# Varying a minibinder against an APC4 WD40 domain

The target was an anaphase-promoting complex subunit 4 (APC4) WD40 domain-containing protein from the flowering plant group Mesangiospermae, and the binder was a 66-residue miniprotein.

Target sequence: MPSHSGFEWSVPADVESLAWDPHAEHSFVVSLDKGMVKGIDVCAIQSDSTSQSTVFTLHAHDKACTSVSYNLSAANLLATASMEQTVKLWDLSNQQPSHVASYDPKTGPVFSISFSKDDPFLLAIGGYDGKLKVWNTLLDAGVSRMVKGDK

Starting binder sequence: SPLTLYAKVRRVEDANGPTYFAELYRDDDDGRSRFQALRIPPPDAEETVVPFEPTDDSVYEATLPR

Computed backbone of the complex, before any changes:
């Protein structure tokens, strides 16, 4: 994953989740215990200098961002989930994240989320209380506008 | 038209202990297919299958036994 060209790379201790961009093999995001999400480009990583490789920082939530998931069909569509009991969708275009949607799944604190490979706009959501949801994100007006615009 | 969706709990062992997943399935004309896996907290029951119920056009929900 990180290159071994004479440097070491380590995950900071406050990272909650990590996801690789399926549309850019050298990019990933990490989510943090205070709700921040950072975009990282591994081609710019130097030993112990992850701040130089950060291409964006997003204040996604006000509590821990427990899970992130990239959409496998729509480039730059990212989902984030939090202990604050919300799921949010973001457009990461031009490394300038913008908010697309907020959703309260009624699961309490969210443990994990995952976009489907086979039905790309279905988002699975799991709460700490054992509730599971599948959300068809294409029915959100913000997502629809984003997807239509990319056509 | 509504999809028939359900979740099955799967346990995966590794060096640091078990990780649990909800494997999400749908029935289609050619039979059952898995379309997603979602990490979950450890469930109370190991062999759990639960159906999803539609709540509206955009959301399906299920509850794992506690």
């Amino acid at each position: 994953m990180p290159s071994h060209s004479g440097f070491e790379w380590s995950v900071p201790a406050d990272v909650e989740s990590l996801a690789w961009d399926p549309h850019a093999e050298h990019s990933f995001v990490v989510s943090l215990d205070k709700g921040m999400v950072k975009g990282i480009d591994v081609c710019a990583i130097q030993s112990d200098s992850t701040s130089q490789s950060t291409v964006f920082t997003l204040h996604a939530h006000d509590k821990a961002c427990t899970s992130v998931s990239y959409n496998l069909s729509a480039a730059n569509l990212l989902a984030t989930a939090s202990m604050e009991q919300t799921v949010k969708l973001w457009d990461l275009s031009n490394q300038q994240p913008s908010h697309v949607a907020s959703y309260d799944p009624k699961t309490g604190p969210v443990f994990s989320i995952s976009f489907s490979k086979d039905d790309p706009f279905l988002l699975a959501i799991g709460g700490y209380d054992g509730k599971l949801k599948v959300w068809n994100t294409l029915l959100d007006a913000g997502v629809s506008r984003m997807v239509k615009g990319d056509k | 038209s509504p999809l028939t969706l359900y979740a099955k709990v799967r346990r995966v062992e590794d060096a640091n202990g078990p990780t649990y997943f909800a494997e999400l399935y749908r029935d289609d004309d050619d039979g059952r297919s898995r379309f997603q896996a979602l990490r979950i907290p450890p469930p109370d029951a190991e062999e759990t299958v639960v159906p999803f119920e539609p709540t509206d056009d955009s959301v399906y929900e299920a509850t794992l036994p506690r």

The site consisted mostly of target β-strands and loops between Phe111 and Leu139. Binder strand 3 ran beside target Ser112 to Ser116, while strand 6 and its flanking loops made backbone hydrogen bonds to target Gly130, Leu132, Val134 and Asn136. Binder Leu38 and Phe52 supplied nonpolar packing, and binder Arg26 and Glu61 formed salt bridges with target Asp119 and Lys133, respectively.

Nothing was tested in the laboratory; all structures and effects on binding are a model's predictions. Each candidate was built on, and compared with, the working design, meaning the best one so far.

## Arg26Ile

Arg26Ile, in binder strand 2, was predicted to destabilize the complex. Arginine had formed a salt bridge with target Asp119, whereas isoleucine only grazed target Leu122. A short, uncharged side chain cannot pair with a carboxylate, and the faint nonpolar contact was apparently poor compensation. Arg26 stayed.

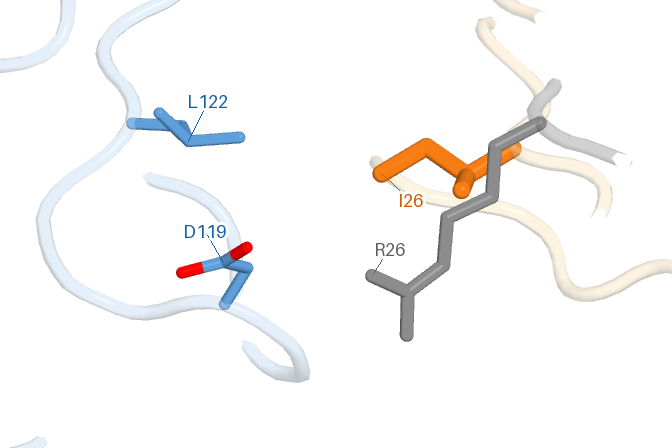
Arg26Ile near target Asp119 and Leu122, with the old side chain in gray, the new one in orange and target residues in blue. Throughout, dashed lines are the polar contacts of just the one model drawn; a bond that most other predictions lack is treated as absent in the text.

## Leu24Ala and Ala62Leu

Together, Leu24Ala and Ala62Leu were predicted to be strongly deleterious. Leu24, in strand 2, had lightly touched target Ala124 and Val134, and Ala62, in strand 6, had shared a backbone hydrogen bond with target Leu132. The candidate could not be placed reliably on the target, so its contacts were unknown. A cavity at position 24 or crowding at 62 could have been responsible. Both substitutions were discarded.

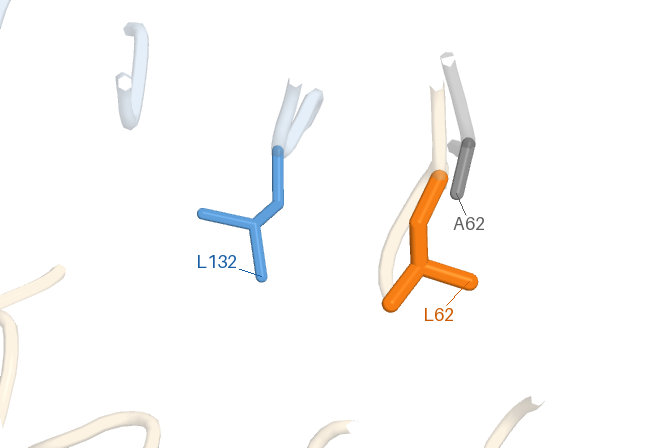
Ala62Leu, shown with target Leu132.

## Gln36Thr and Asp56Ser

The candidate carrying Gln36Thr and Asp56Ser was superior by the score. In strand 3, Thr36 preserved glutamine's hydrogen bonds to target Ser114 and the Phe115 backbone, although it packed less against Ser114 and Ser116. Position 56, in strand 5, had no persistent target contact in either form.

Threonine's β-branched shape suits strands, so it may have offered the same hydrogen bonds from a firmer support, but neither substitution was tried alone. Both entered the working design.

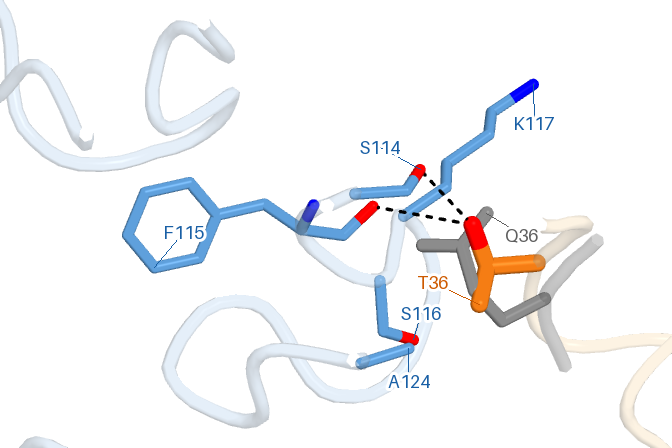
Gln36Thr among target Ser114, Phe115, Ser116, Lys117 and Ala124.

## Asp28Glu and Ser33Arg

Asp28Glu with Ser33Arg was predicted to stabilize the complex. Loop position 28 stayed clear of the target, as Ser33 in strand 3 had done. Arg33, however, packed against target Asp118 and formed salt bridges with Asp118 and Asp119. A long, positive side chain reaching an acidic loop is a plausible explanation, though a contribution from Glu28 could not be excluded. Both were carried forward.

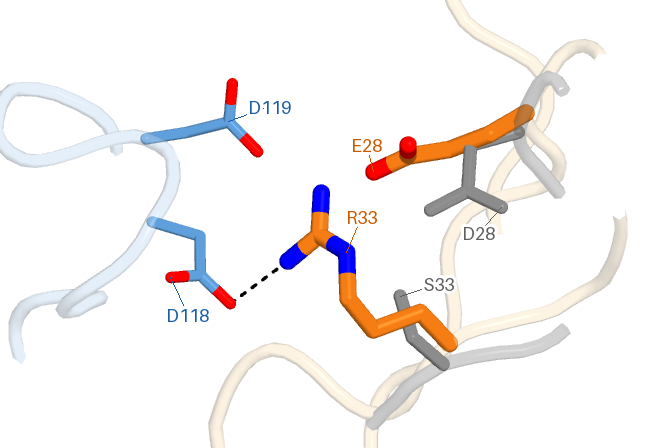
Ser33Arg and Asp28Glu, shown with target Asp118 and Asp119.

## Ala7Trp

The calculation strongly disfavored Ala7Trp in strand 1. Alanine had just reached target Leu132, yet the much larger tryptophan made no lasting target contact. Binder Leu5 lost its packing on target Val134, and binder Pro41 lost target Tyr128, while binder Phe35 and Thr36 gained contacts. Such scattered shifts suggest that the bulky ring disturbed the binder's own packing. Ala7 was retained.

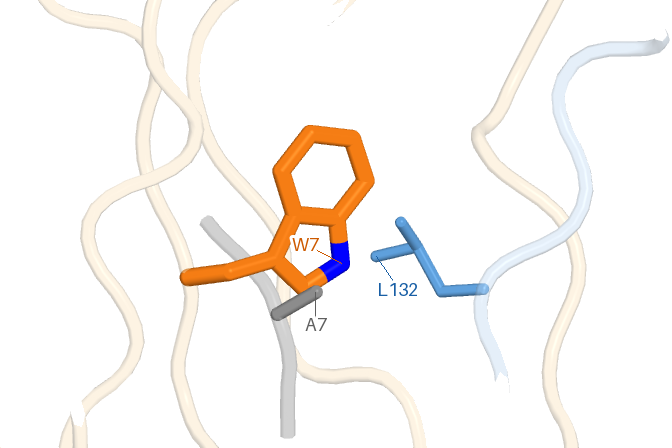
Ala7Trp, shown with target Leu132.

## Ile40Thr

Ile40Thr, in the loop after strand 3, was computed to be unfavorable. Isoleucine had brushed target Phe111 and Leu132, and threonine maintained neither contact. Both side chains are β-branched, so the loss of size and nonpolar surface was the likelier cause. The working design kept Ile40.

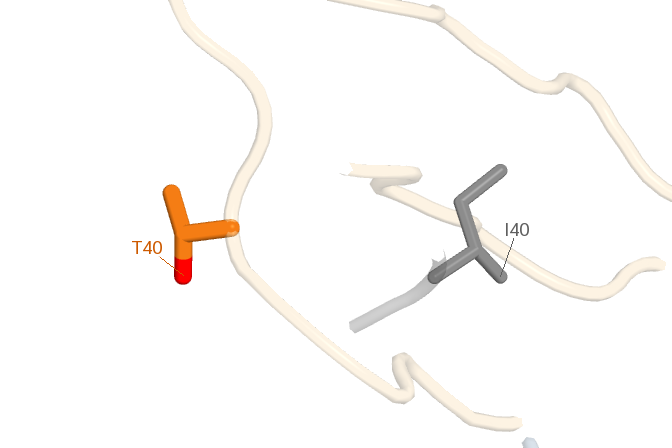
Ile40Thr, with the old binder laid onto the new pose and no target residue close enough to draw.

## Glu46Val and Ser58Ala

The loop substitutions Glu46Val and Ser58Ala were jointly predicted to be neutral. Position 46 did not engage the target before or after. Ala58, like serine, packed on target Leu139 and made a backbone hydrogen bond with target Asn136, an interaction that needs no side-chain hydroxyl. Neither substitution was adopted.

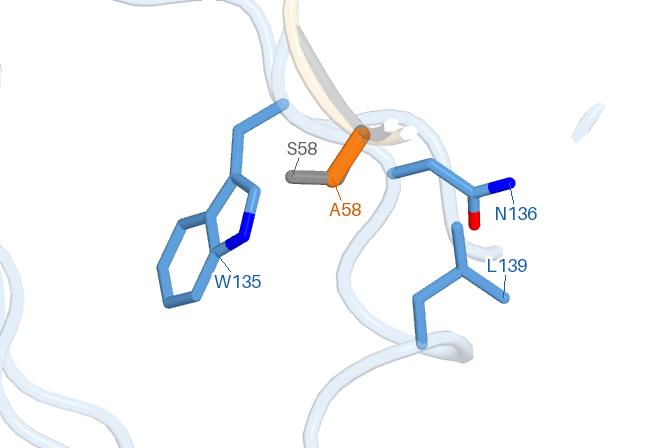
Ser58Ala beside target Trp135, Asn136 and Leu139.

## Thr63Asn

Thr63Asn, in strand 6, left the score about level. Both small polar residues only skimmed target Gly130 and Lys131, so there was probably little to gain or lose. Neighboring binder Leu64 picked up packing on Gly130 without evident benefit, and Thr63 remained.

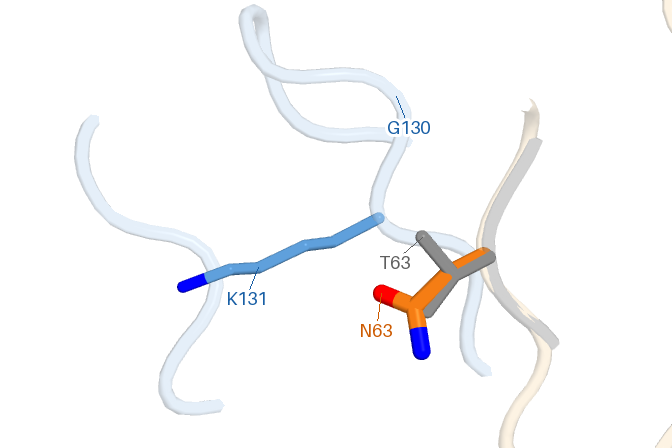
Thr63Asn beside target Gly130 and Lys131.

## Arg26Ile and Val49Ile

Combining Arg26Ile with Val49Ile gave a candidate that was inferior by the score. Ile26 gave up both the salt bridge and the packing on target Asp119, while position 49, in strand 4, remained off the interface. The result matched that of Arg26Ile alone, suggesting that Arg26 was still useful even with binder Arg33 at the same acidic loop. The pair was dropped.

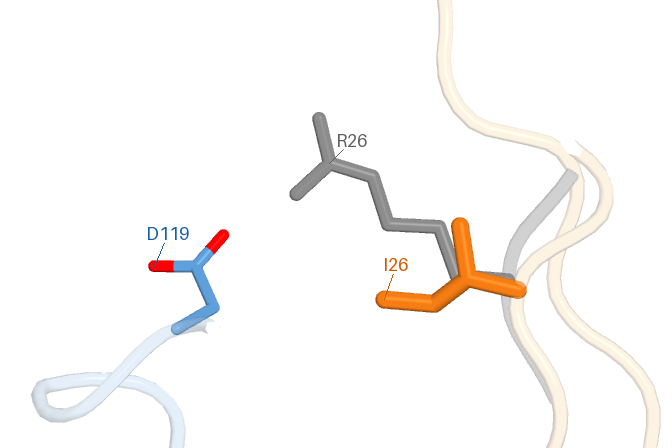
Arg26Ile, shown with target Asp119.

## Val59Ile

Val59Ile, in strand 6, was predicted to have little effect. Valine had made glancing contacts with target Tyr103, Lys133, Val134 and Trp135. Isoleucine, one carbon larger, packed more fully on the rings of Tyr103 and Trp135. The closer contact brought no clear computed advantage, so Val59 stayed.

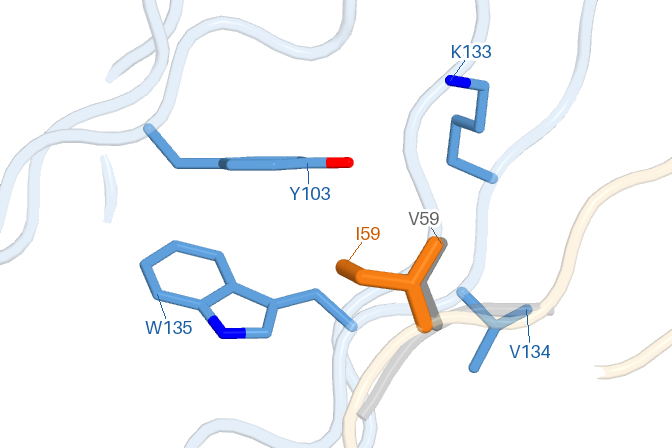
Val59Ile among target Tyr103, Lys133, Val134 and Trp135.

## Asp57Pro and Ser58Ala

The calculation neither favored nor disfavored Asp57Pro with Ser58Ala. Proline, like aspartate, only grazed target Leu139, and Ala58 preserved the packing on Leu139 and the backbone bond to target Asn136. This binder loop apparently accommodated proline's restricted geometry. The working design was unchanged.

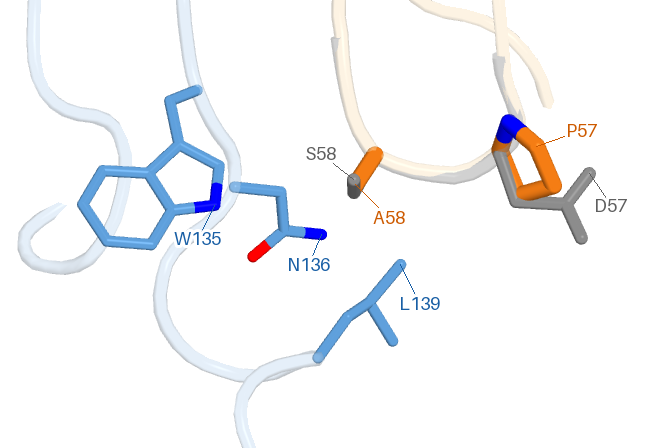
Ser58Ala and Asp57Pro near target Trp135, Asn136 and Leu139.

## Ile40Ala

Ile40Ala was predicted to destabilize the complex greatly. The light contacts with target Phe111 and Leu132 disappeared, and the flanking residues also let go: binder Arg39 lost its backbone hydrogen bond to target Ser112, and binder Pro41 lost target Phe111 and Tyr128. New packing by binder Thr36, Glu61 and Leu64 did not compensate.

With alanine faring worse than threonine, the bulk of Ile40 seemed to hold this stretch of the binder in position. Isoleucine was kept.

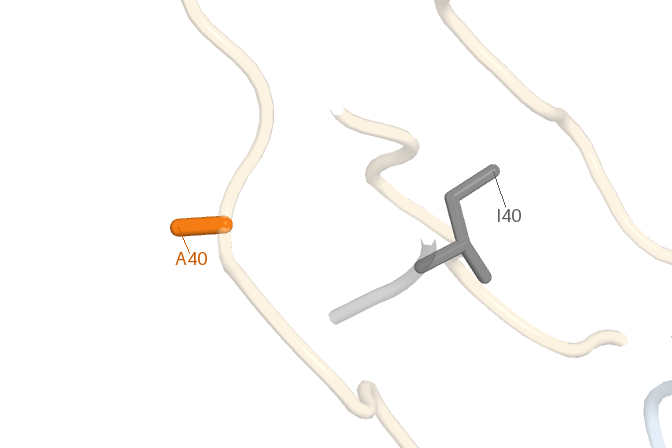
Ile40Ala, with the old binder superposed on the new pose and no target residue near enough to show.

## Asn16Arg and Ser58Ala

Asn16Arg plus Ser58Ala was computed to make essentially no difference. Loop position 16 had no steady target contact with either side chain, so the added charge found no partner there. Ala58 again held the contacts with target Asn136 and Leu139. Neither substitution was taken up.

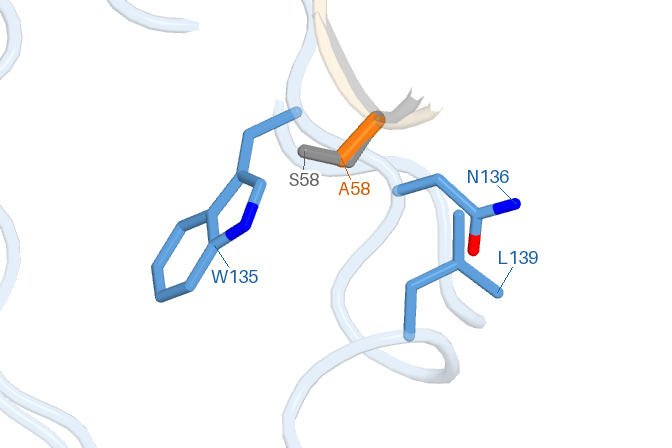
Ser58Ala, shown with target Trp135, Asn136 and Leu139.

## Leu24Ile

Leu24Ile, in strand 2, was predicted to be neutral. Isoleucine retained the slight contacts with target Ala124 and Val134, and binder Phe35 gained packing on Val134. Preserving volume and hydrophobicity was apparently sufficient here. Leu24 remained in the working design.

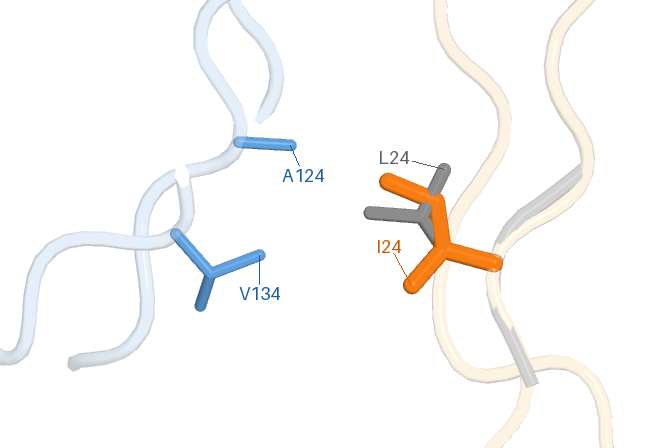
Leu24Ile near target Ala124 and Val134.

## Phe35Lys

Phe35Lys, in strand 3, was disfavored by the calculation. Lysine kept the backbone hydrogen bond to target Ser116 but lost the packing on that residue, instead lying against target Asp119 and forming a salt bridge. Meanwhile, binder Arg33 lost its packing and salt bridge with target Asp118.

Binder Arg26 and Arg33 already served this loop, so another positive charge may have competed with them, at the added cost of an aromatic ring. Phe35 stayed.

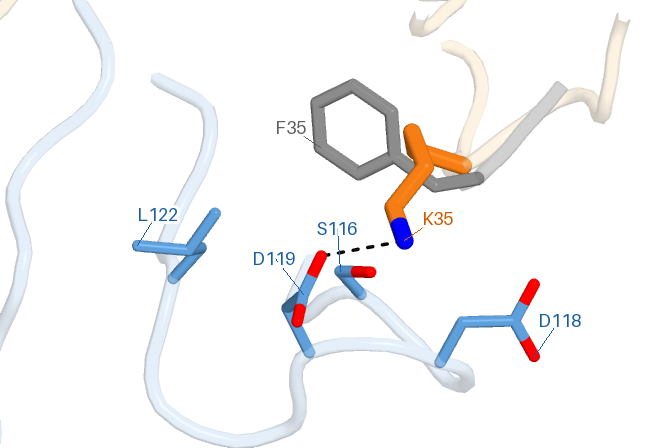
Phe35Lys among target Ser116, Asp118, Asp119 and Leu122.

## Asp57Val and Tyr60Ile

Asp57Val together with Tyr60Ile was predicted to be deleterious. Loop position 57 still only brushed target Leu139. In strand 6, Ile60 kept the backbone bond to target Val134 and added packing on it. Binder Phe35 gained contacts with target Asp119 and Val134, but binder Leu38 lost target Ile113.

These contacts did not clearly explain the outcome, and neither substitution could be singled out. Both were discarded.

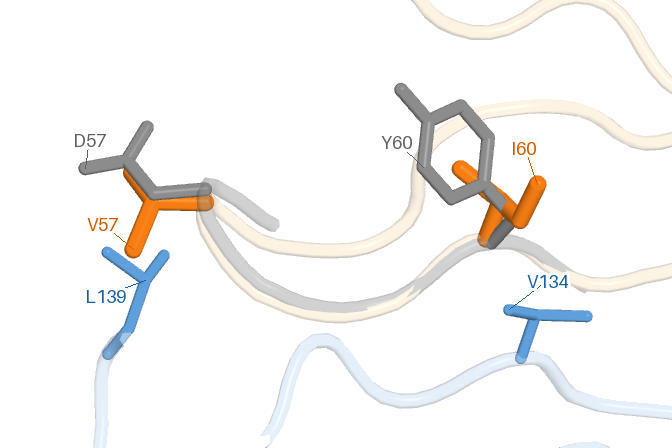
Tyr60Ile and Asp57Val, shown with target Val134 and Leu139.

## Arg32Phe

Arg32Phe, in strand 3, was computed to be favorable. Neither side chain made a persistent target contact. Elsewhere, binder Phe35 gained packing on target Val134 and binder Val59 on target Tyr103, while binder Arg33 lost its packing on target Asp118 but kept its salt bridges.

Similar packing gains had appeared in neutral candidates, so the contacts left this result unexplained; an indirect effect on the strand was one possibility. Phe32 joined the working design.

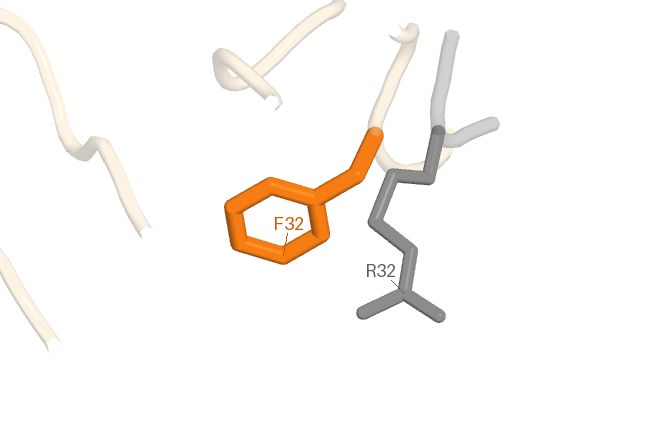
Arg32Phe, with no target residue close enough to draw.

## The resulting design

The best design overall carried Asp28Glu, Arg32Phe, Ser33Arg, Gln36Thr and Asp56Ser. It was far superior to the starting binder by the score, and its interface was predicted with confidence.

Final binder sequence: SPLTLYAKVRRVEDANGPTYFAELYRDEDDGFRRFTALRIPPPDAEETVVPFEPTSDSVYEATLPR

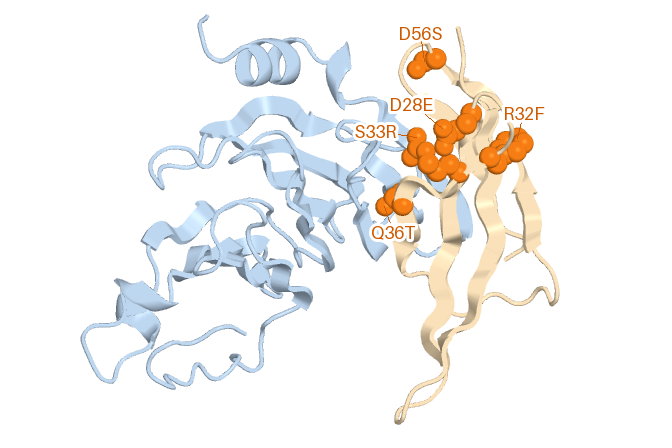
The final complex, with the target in pale blue, the binder in pale orange and side chains that differ from the start as orange spheres.

## What this target wants from a binder

The predictions favored a binder anchored through its backbone, with positions 35, 37 and 39 hydrogen bonding to target Ser116, Ser114 and Ser112, and positions 58, 60, 62 and 64 to target Asn136, Val134, Leu132 and Gly130. Nonpolar binder side chains filled in around these bonds: Leu38 against target Ile113, Ala124 and Ile125; Leu5, Phe35 and Phe52 around target Val134; and Pro41 on target Phe111.

Among polar contacts, the favored designs had arginines at binder positions 26 and 33 facing the acidic loop of target Asp118 and Asp119, a hydrogen-bonding residue such as threonine at 36 beside target Ser114, and Glu61 paired with target Lys133. Phenylalanine was preferred to arginine at 32, for reasons that remained unclear.

The calculation argued against removing the charge at 26, replacing the ring at 35 with lysine, shrinking Ile40 or putting tryptophan at 7, as well as the pairs Leu24Ala with Ala62Leu and Asp57Val with Tyr60Ile. Conservative substitutions at 24, 58, 59 and 63 appeared tolerated but offered no predicted gain.